# A nanobody against a bacterial peptidase A2 domain

The surface this nanobody covers on its target, a bacterial peptidase A2 domain-containing protein, consists of a short helical stretch and several loops, with hydrophobic side chains lying among polar and charged ones. Every structure and outcome described here comes from computational prediction, not from measurement.

Target sequence: MIFQGRYENEGGIFRPYIGVDVLSPANEWVIVDFLIDPRADETFLDFSFIKKFNVNTKGIDVRDDVGGVGGSGVPYFQIDSALKLISPRGTKVFSGKINVFLEPHSSEVPLLGRDVLDNFVVIFDRKQNSILLLDEEEQYKIGF

Starting nanobody sequence: EVQLVESGGGLVQAGGSLRLSCVASGIIPSDNLMAWYRQPPGNERDWVATINGDKTKYADSVKGRFTVSRDNAKNTLYLQMNSLEPEDTATYYCWDVDLAIWGQGTLVTVSS

Predicted starting complex, target first:
């Protein structure tokens, strides 16, 4: 399967995004635009997810051992959830613990990290305004 | 609606101590996630500490100097700040994450 992202123009800077379904605490799939971030060790939801989806924060373990662009000492916590990538040929689901930023900073966006990205061949094609995530079923050739 | 009001800020010499208070206008559940953040002049808000029931967590810059605590009978969150440094100069905010409410802030100025 091939999953497709796009570039967005943010003040003259083009950044790679992909829409991914996130399993909400209400057991509903909600589309979230993730910044595709190979520098991030792990995938993160932004803090707006807490209020928007009424995430239960009681009894959670707050962490600050950052694995990504957010820098050292950024607080976060984990939820049990799932990510669903959708293609015309089907879906791919990643279940488990997903990080949520506990930081109201304006620089926080959802990050799709290497925990997900390392399952794919990732092609960044700014000229076609496209990012392709190729799973293990795909064969590819590089031509010059 | 519940409101949070910080107090106890002021001018203090380096090496000194202050205790900040965050008083809630209503009952806050003891298991709500609450936090202290600070905004240094001309900078973004930085995380200081969280409290969630009996669990506390601190930013590396304040570990061993600051202590967060809660008095549920008084609907009050505290931040005890010891061994203050000029870099601790900021407006300090309390935040109830579960209720999505912030206080107005209290200014702390640490002079050398």
């Amino acid at each position: 399967m091939i999953f497709q992202g796009r570039y967005e123009n943010e003040g003259g800077i083009f950044r790679p995004y992909i829409g991914v379904d996130v399993l909400s605490p209400a057991n509903e799939w909600v589309i979230v635009d993730f910044l595709i971030d190979p520098r991030a060790d792990e995938t993160f939801l932004d803090f707006s997810f807490i209020k928007k989806f009424n995430v239960n924060t009681k009894g959670i373990d707050v962490r600050d051992d950052v694995g990504g662009v957010g820098g050292s000492g950024v607080p976060y916590f984990q939820i049990d959830s799932a990510l669903k990538l959708i293609s015309p040929r089907g879906t791919k689901v990643f279940s488990g613990k997903i990080n949520v930023f506990l930081e109201p900073h304006s620089s926080e966006v959802p990050l799709l990290g290497r925990d997900v990205l390392d399952n794919f061949v990732v092609i960044f094609d700014r000229k076609q305004n496209s990012i392709l995530l190729l799973d293990e079923e795909e064969q590819y050739k590089i031509g010059f | 609606e519940v409101q949070l009001v910080e107090s106890g800020g002021g001018l203090v010499q380096a090496g000194g101590s202050l205790r900040l208070s965050c008083v809630a206008s209503g009952i806050i559940p003891s298991d709500n996630l609450m936090a202290w953040y600070r905004q240094p002049p001309g900078n973004e808000r930085d995380w200081v500490a969280t409290i969630n029931g009996d669990k506390t967590k601190y930013a590396d810059s304040v570990k061993g100097r600051f202590t967060v605590s809660r008095d549920n009978a008084k609907n009050t969150l505290y931040l005890q700040m010891n061994s203050l440094e000029p870099e601790d100069t900021a407006t300090y905010y309390c935040w109830d994450v579960d209720l999505a409410i912030w206080g107005q802030g209290t200014l702390v100025t640490v002079s050398s």

Residues are numbered sequentially along each chain, not by an antibody scheme. Each trial makes a replacement in the best design so far and is compared with that design.

## CDR1 and the surface around target Ile60

The first trial, N32Q, lengthens a CDR1 asparagine that hydrogen-bonds to target Lys58. The predicted effect is negative. The variant cannot be placed reliably on the target; perhaps the extra methylene carries the amide past its partner. Asn32 stays.

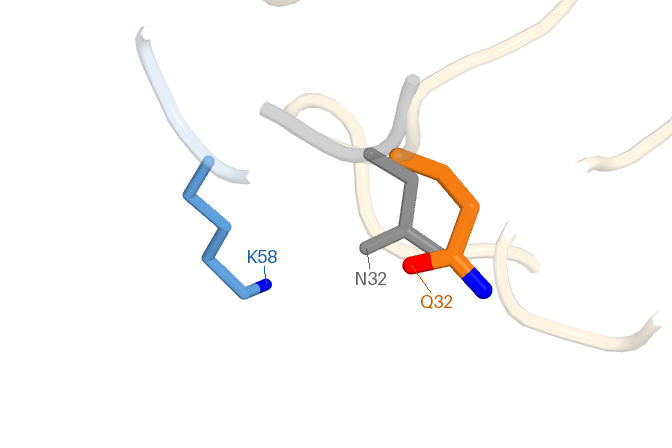
N32Q beside target Lys58, with the old side chain gray, the new one orange and target residues blue. Here and below, any dashes link polar atoms that lie close in one sampled model; the text goes by what most predictions agree on, which may be fewer bonds.

P29E replaces a CDR1 proline that only grazes the same lysine. The change is predicted to be tolerated, with no clear gain. Glu29 forms a salt bridge with target Lys58, and binder Leu33 picks up target Val62. An exposed ion pair competes with water, which may explain the small return. Pro29 is retained.

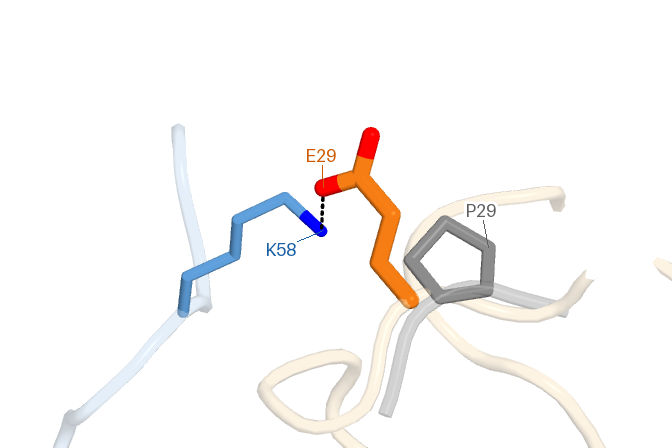
P29E beside target Lys58.

In CDR2, T50S removes a methyl group from a threonine resting against target Val62. The variant is a poorer predicted binder. Its position on the target is uncertain, but the methyl plausibly supplies nonpolar contact that serine cannot. Thr50 remains.

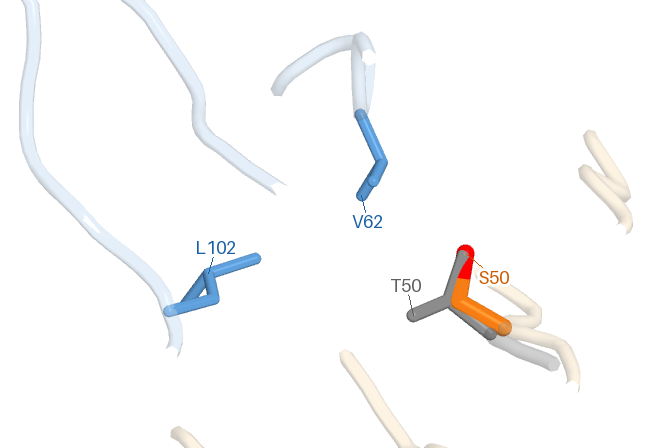
T50S with target Val62 and Leu102.

L33E puts a carboxylate in place of a leucine nestled against target Thr57, Ile60 and Leu102. This is predicted to be severely damaging, and no dependable binding arrangement emerges. Burying a charge among largely hydrophobic neighbors is the likely cost, so Leu33 is kept.

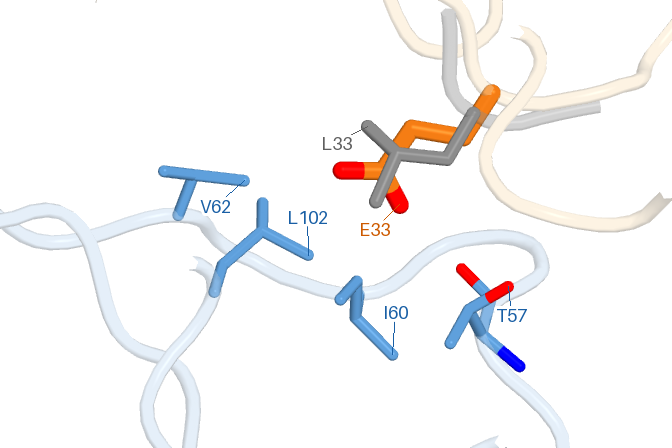
L33E, laid onto the earlier design's pose, with target Thr57, Ile60, Val62 and Leu102.

## CDR3 near target Thr57

Binder Asp98 hydrogen-bonds to target Thr57, and D98E extends its reach while keeping its charge. The modelled interface deteriorates. With no trustworthy placement to inspect, one can only suggest that the longer, more flexible acid fits this spot poorly. The replacement is dropped.

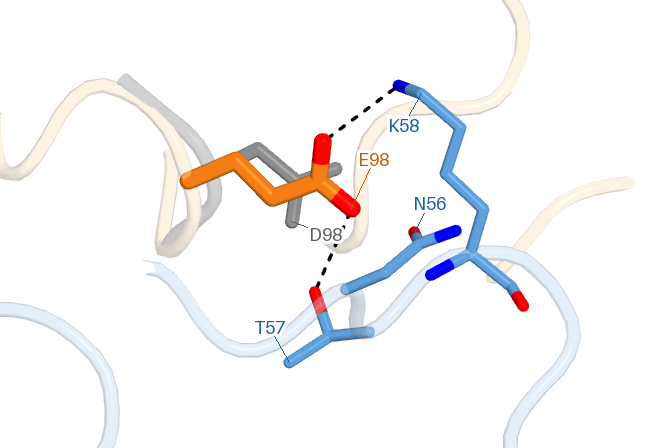
D98E with target Asn56, Thr57 and Lys58.

D98H offers target Thr57 an imidazole ring in place of the same aspartate. Here the predicted effect is positive. His98 keeps a hydrogen bond and also lies against the threonine, suggesting that a polar ring suits the site better than either acid. Elsewhere, binder Tyr37 gains contact with target Glu103 but loses its bond to the Leu102 backbone, while binder Asp31 and Asn32 loosen their hold on target Lys58. His98 is carried forward.

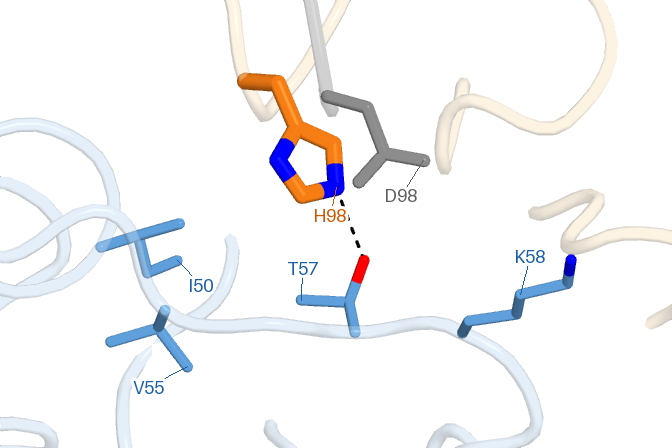
D98H with target Ile50, Val55, Thr57 and Lys58.

Next door, V97F enlarges a valine that sits against target Ile50 and Leu102. The result is a much poorer predicted binder, with no convincing position on the target. The ring may be too bulky for the space, and Val97 stays.

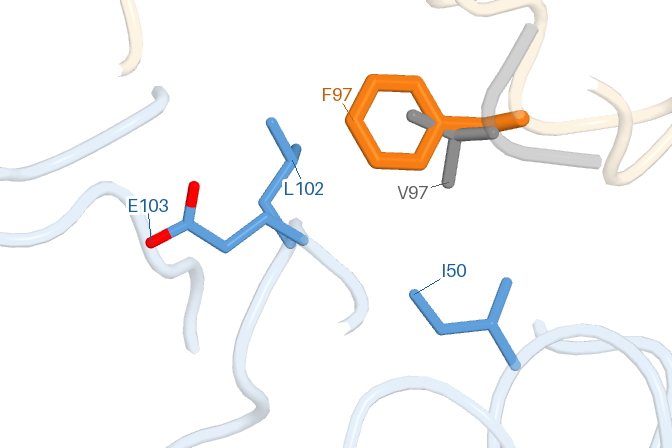
V97F, laid onto the earlier design's pose, with target Ile50, Leu102 and Glu103.

## The rim of the interface

K57S shortens a CDR2 lysine that lies along target Val62 and forms a salt bridge with target Asp64. The replacement is predicted to be damaging and is not adopted. Ser57 hydrogen-bonds to the Val62 backbone, which apparently does not make up for losing both lysine contacts.

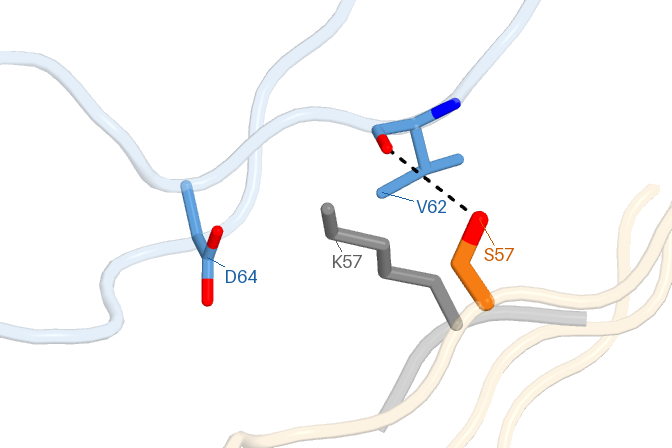
K57S with target Val62 and Asp64.

L99W places a large ring at a CDR3 position that just brushes target Lys51. The modelled interface deteriorates. Trp99 makes no more contact than leucine did, and although binder Val97 reaches target Phe47, binder His98 loses its contacts with target Thr57. The added bulk probably disturbs the loop, so Leu99 remains.

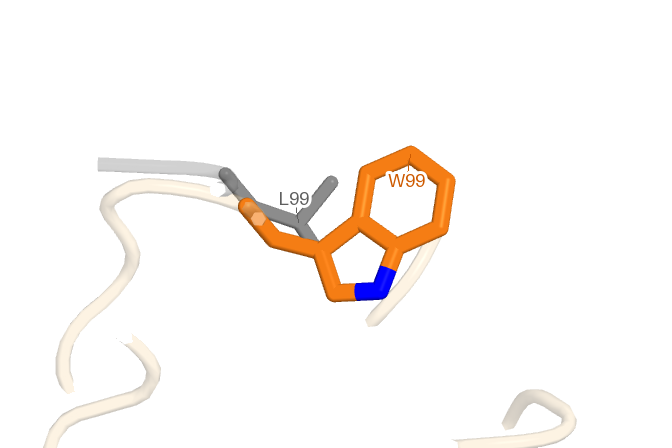
L99W, with no target residue near enough to be drawn.

K57R revisits the binder lysine that touches target Val62 and Asp64, this time conserving the charge. The predicted effect is negative. Arg57 retains both contacts, bonds to the Val62 backbone and touches target Arg63, while binder Lys55 loses a salt bridge to target Asp61. That loss, or the closeness of two arginines, may outweigh the gains. Charge alone is evidently not enough, and Lys57 is kept.

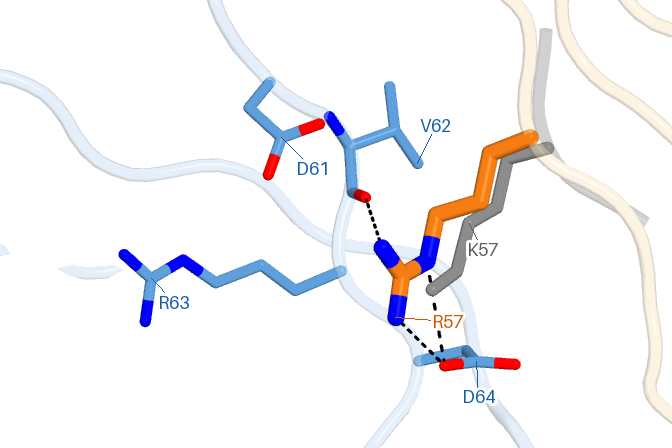
K57R with target Asp61, Val62, Arg63 and Asp64.

## The central face and CDR2

Binder Trp95 presses against target Phe47 and Pro104 and hydrogen-bonds to the backbone of target Leu102. W95L swaps it for a smaller aliphatic residue, and the change is predicted to be advantageous. Leu95 retains only the Phe47 contact, but the whole nanobody shifts. Binder Asp31 and Asn32 regain their hold on target Lys58, and Asp31 forms a main-chain hydrogen bond with target Gly59. Binder Leu33 and Asn52 let go of target Thr57, as does Tyr37 of target Glu103. Removing bulk seems to let CDR1 settle more favorably. Leu95 joins His98.

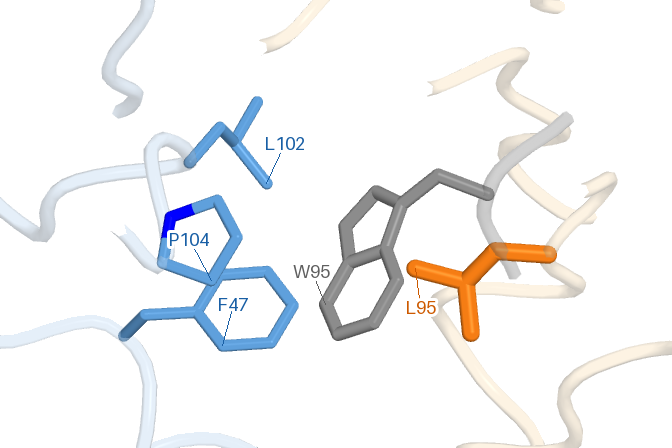
W95L with target Phe47, Leu102 and Pro104.

G53D replaces a CDR2 glycine that has no consistent contact with the target. The modelled interface improves, and Asp53 is carried forward. The aspartate has no lasting target partner either, so contacts do not explain the gain; an effect on loop shape is one possibility.

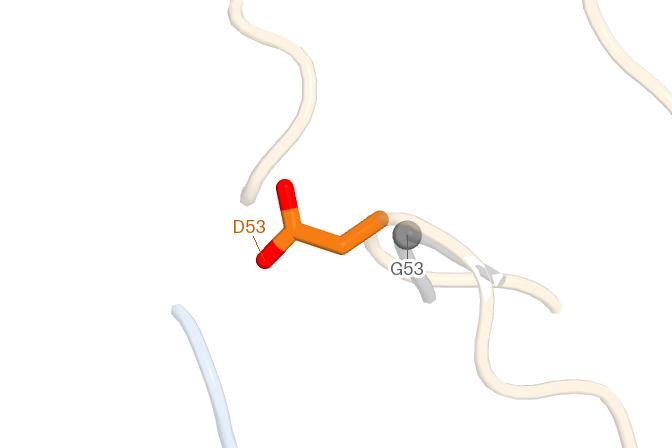
G53D, with no target residue close enough to be shown.

T50I makes the threonine against target Val62 larger and wholly nonpolar. The predicted effect is strongly negative. Ile50 reaches target Pro75 as well, and binder Trp47 and Trp102 gain contacts, but CDR1 loses its hydrogen bonds to target Lys58 and Gly59 and its packing against Ile60. Isoleucine may wedge CDR1 away. Since serine also fared poorly, threonine's intermediate size appears to matter, and it stays.

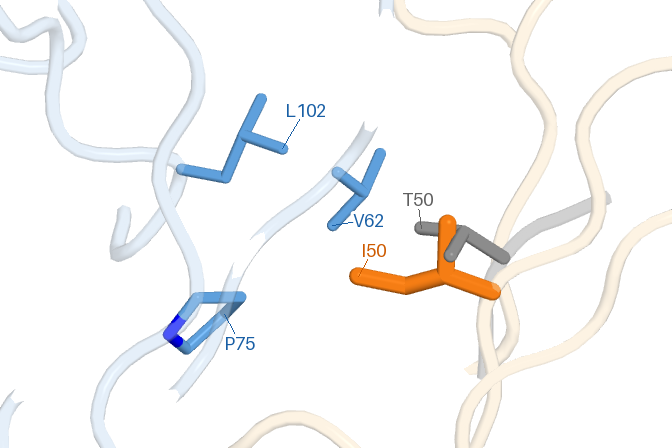
T50I with target Val62, Pro75 and Leu102.

## The helix side and the flanking loops

V97F is now tried in the design carrying Asp53, Leu95 and His98, where the valine touches target Ile50, Thr57 and Leu102. The variant is a poorer predicted binder. Phe97 trades Thr57 for target Phe47, and CDR2 and His98 gain contacts, but CDR1 loses its polar links to target Lys58 and Gly59. The ring seems to fit only by displacing the nanobody, so Val97 is retained.

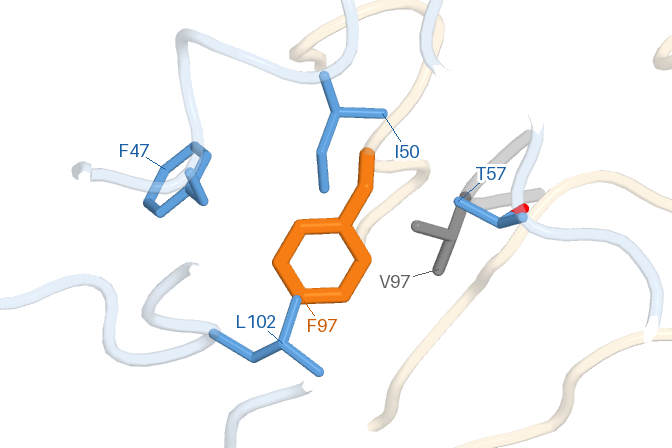
V97F with target Phe47, Ile50, Thr57 and Leu102.

Y58K puts a positive charge at a CDR2 position that scarcely meets target Asp64. The modelled interface is essentially unchanged. Lys58 of the binder stays just as peripheral and forms no salt bridge, presumably because it is poorly placed to reach the acid. Tyr58 remains.

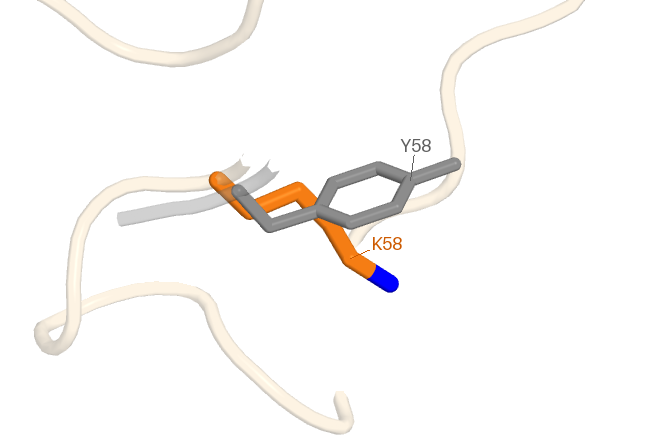
Y58K, with no target residue within drawing distance.

V97I adds a single carbon to the valine lying against target Ile50, Thr57 and Leu102. It is predicted to be highly damaging. Ile97 keeps Leu102 and reaches target Phe47, but leaves Ile50 and Thr57. Farther off, binder Trp102 gains target Pro104, while binder Glu44 loses its hydrogen bonds to target Ser106. As with phenylalanine, extra volume probably upsets the fit, and valine stays.

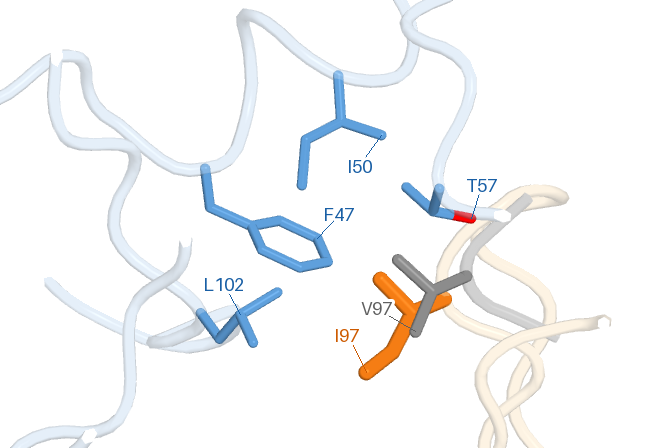
V97I with target Phe47, Ile50, Thr57 and Leu102.

D31N neutralizes a CDR1 aspartate that lies against target Lys58, forms a salt bridge with it and makes a main-chain bond to target Gly59. The modelled interface deteriorates sharply. Asn31 hardly reaches the lysine, and binder Glu44 again parts from target Ser106, despite new contacts from binder Trp47, His98 and Trp102. Because the two side chains are so similar in shape, the lost charge is the likely cause. Asp31 is kept.

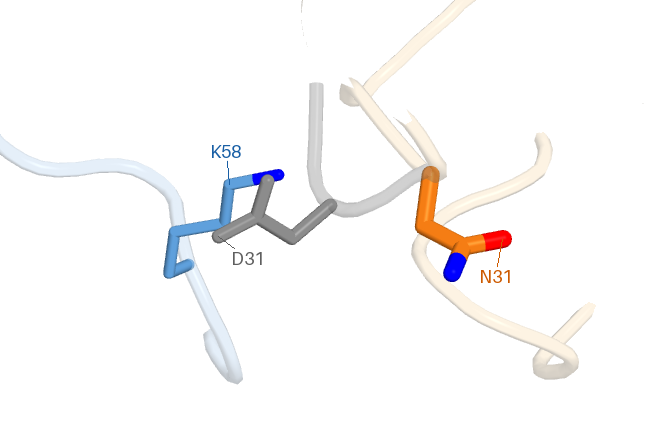
D31N beside target Lys58, with the old binder laid onto the new pose.

## What the target asks of a binder

The best design overall carries G53D+W95L+D98H. It is a far better predicted binder than the starting nanobody, although confidence in its modelled interface is only moderate.

Final nanobody sequence: EVQLVESGGGLVQAGGSLRLSCVASGIIPSDNLMAWYRQPPGNERDWVATINDDKTKYADSVKGRFTVSRDNAKNTLYLQMNSLEPEDTATYYCLDVHLAIWGQGTLVTVSS

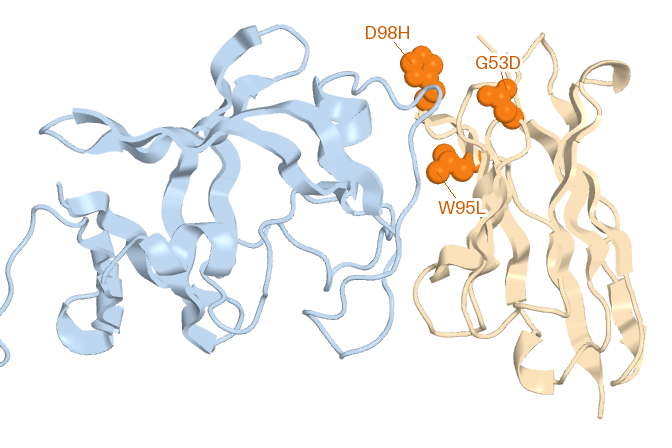
The whole final complex, with the target pale blue, the binder pale orange and side chains that differ from the start as orange spheres.

The predictions favor modestly sized side chains over the target's hydrophobic surface: binder Leu33 against Ile60, Val62 and Leu102, Thr50 against Val62, Leu95 against Phe47, and Val97 against Ile50, Thr57 and Leu102. Around these, they favor an acid at binder position 31 and asparagine at 32 for target Lys58, and histidine at 98 beside target Thr57. Lysine is preferred at binder position 57, though in the final model it only rests on target Val62, and aspartate at 53 helps for reasons the contacts leave open. Framework residues Tyr37, Glu44 and Trp47 also meet the target's Leu102 to Ser106 loop, but their importance is untested.

The predictions argue against putting an acid at position 33, neutralizing 31, resizing 50, or adding bulk at 97 or 99. New charges at peripheral positions 29 and 58 bring no clear benefit. An additional local contact is worth little here if it unseats the rest of the interface.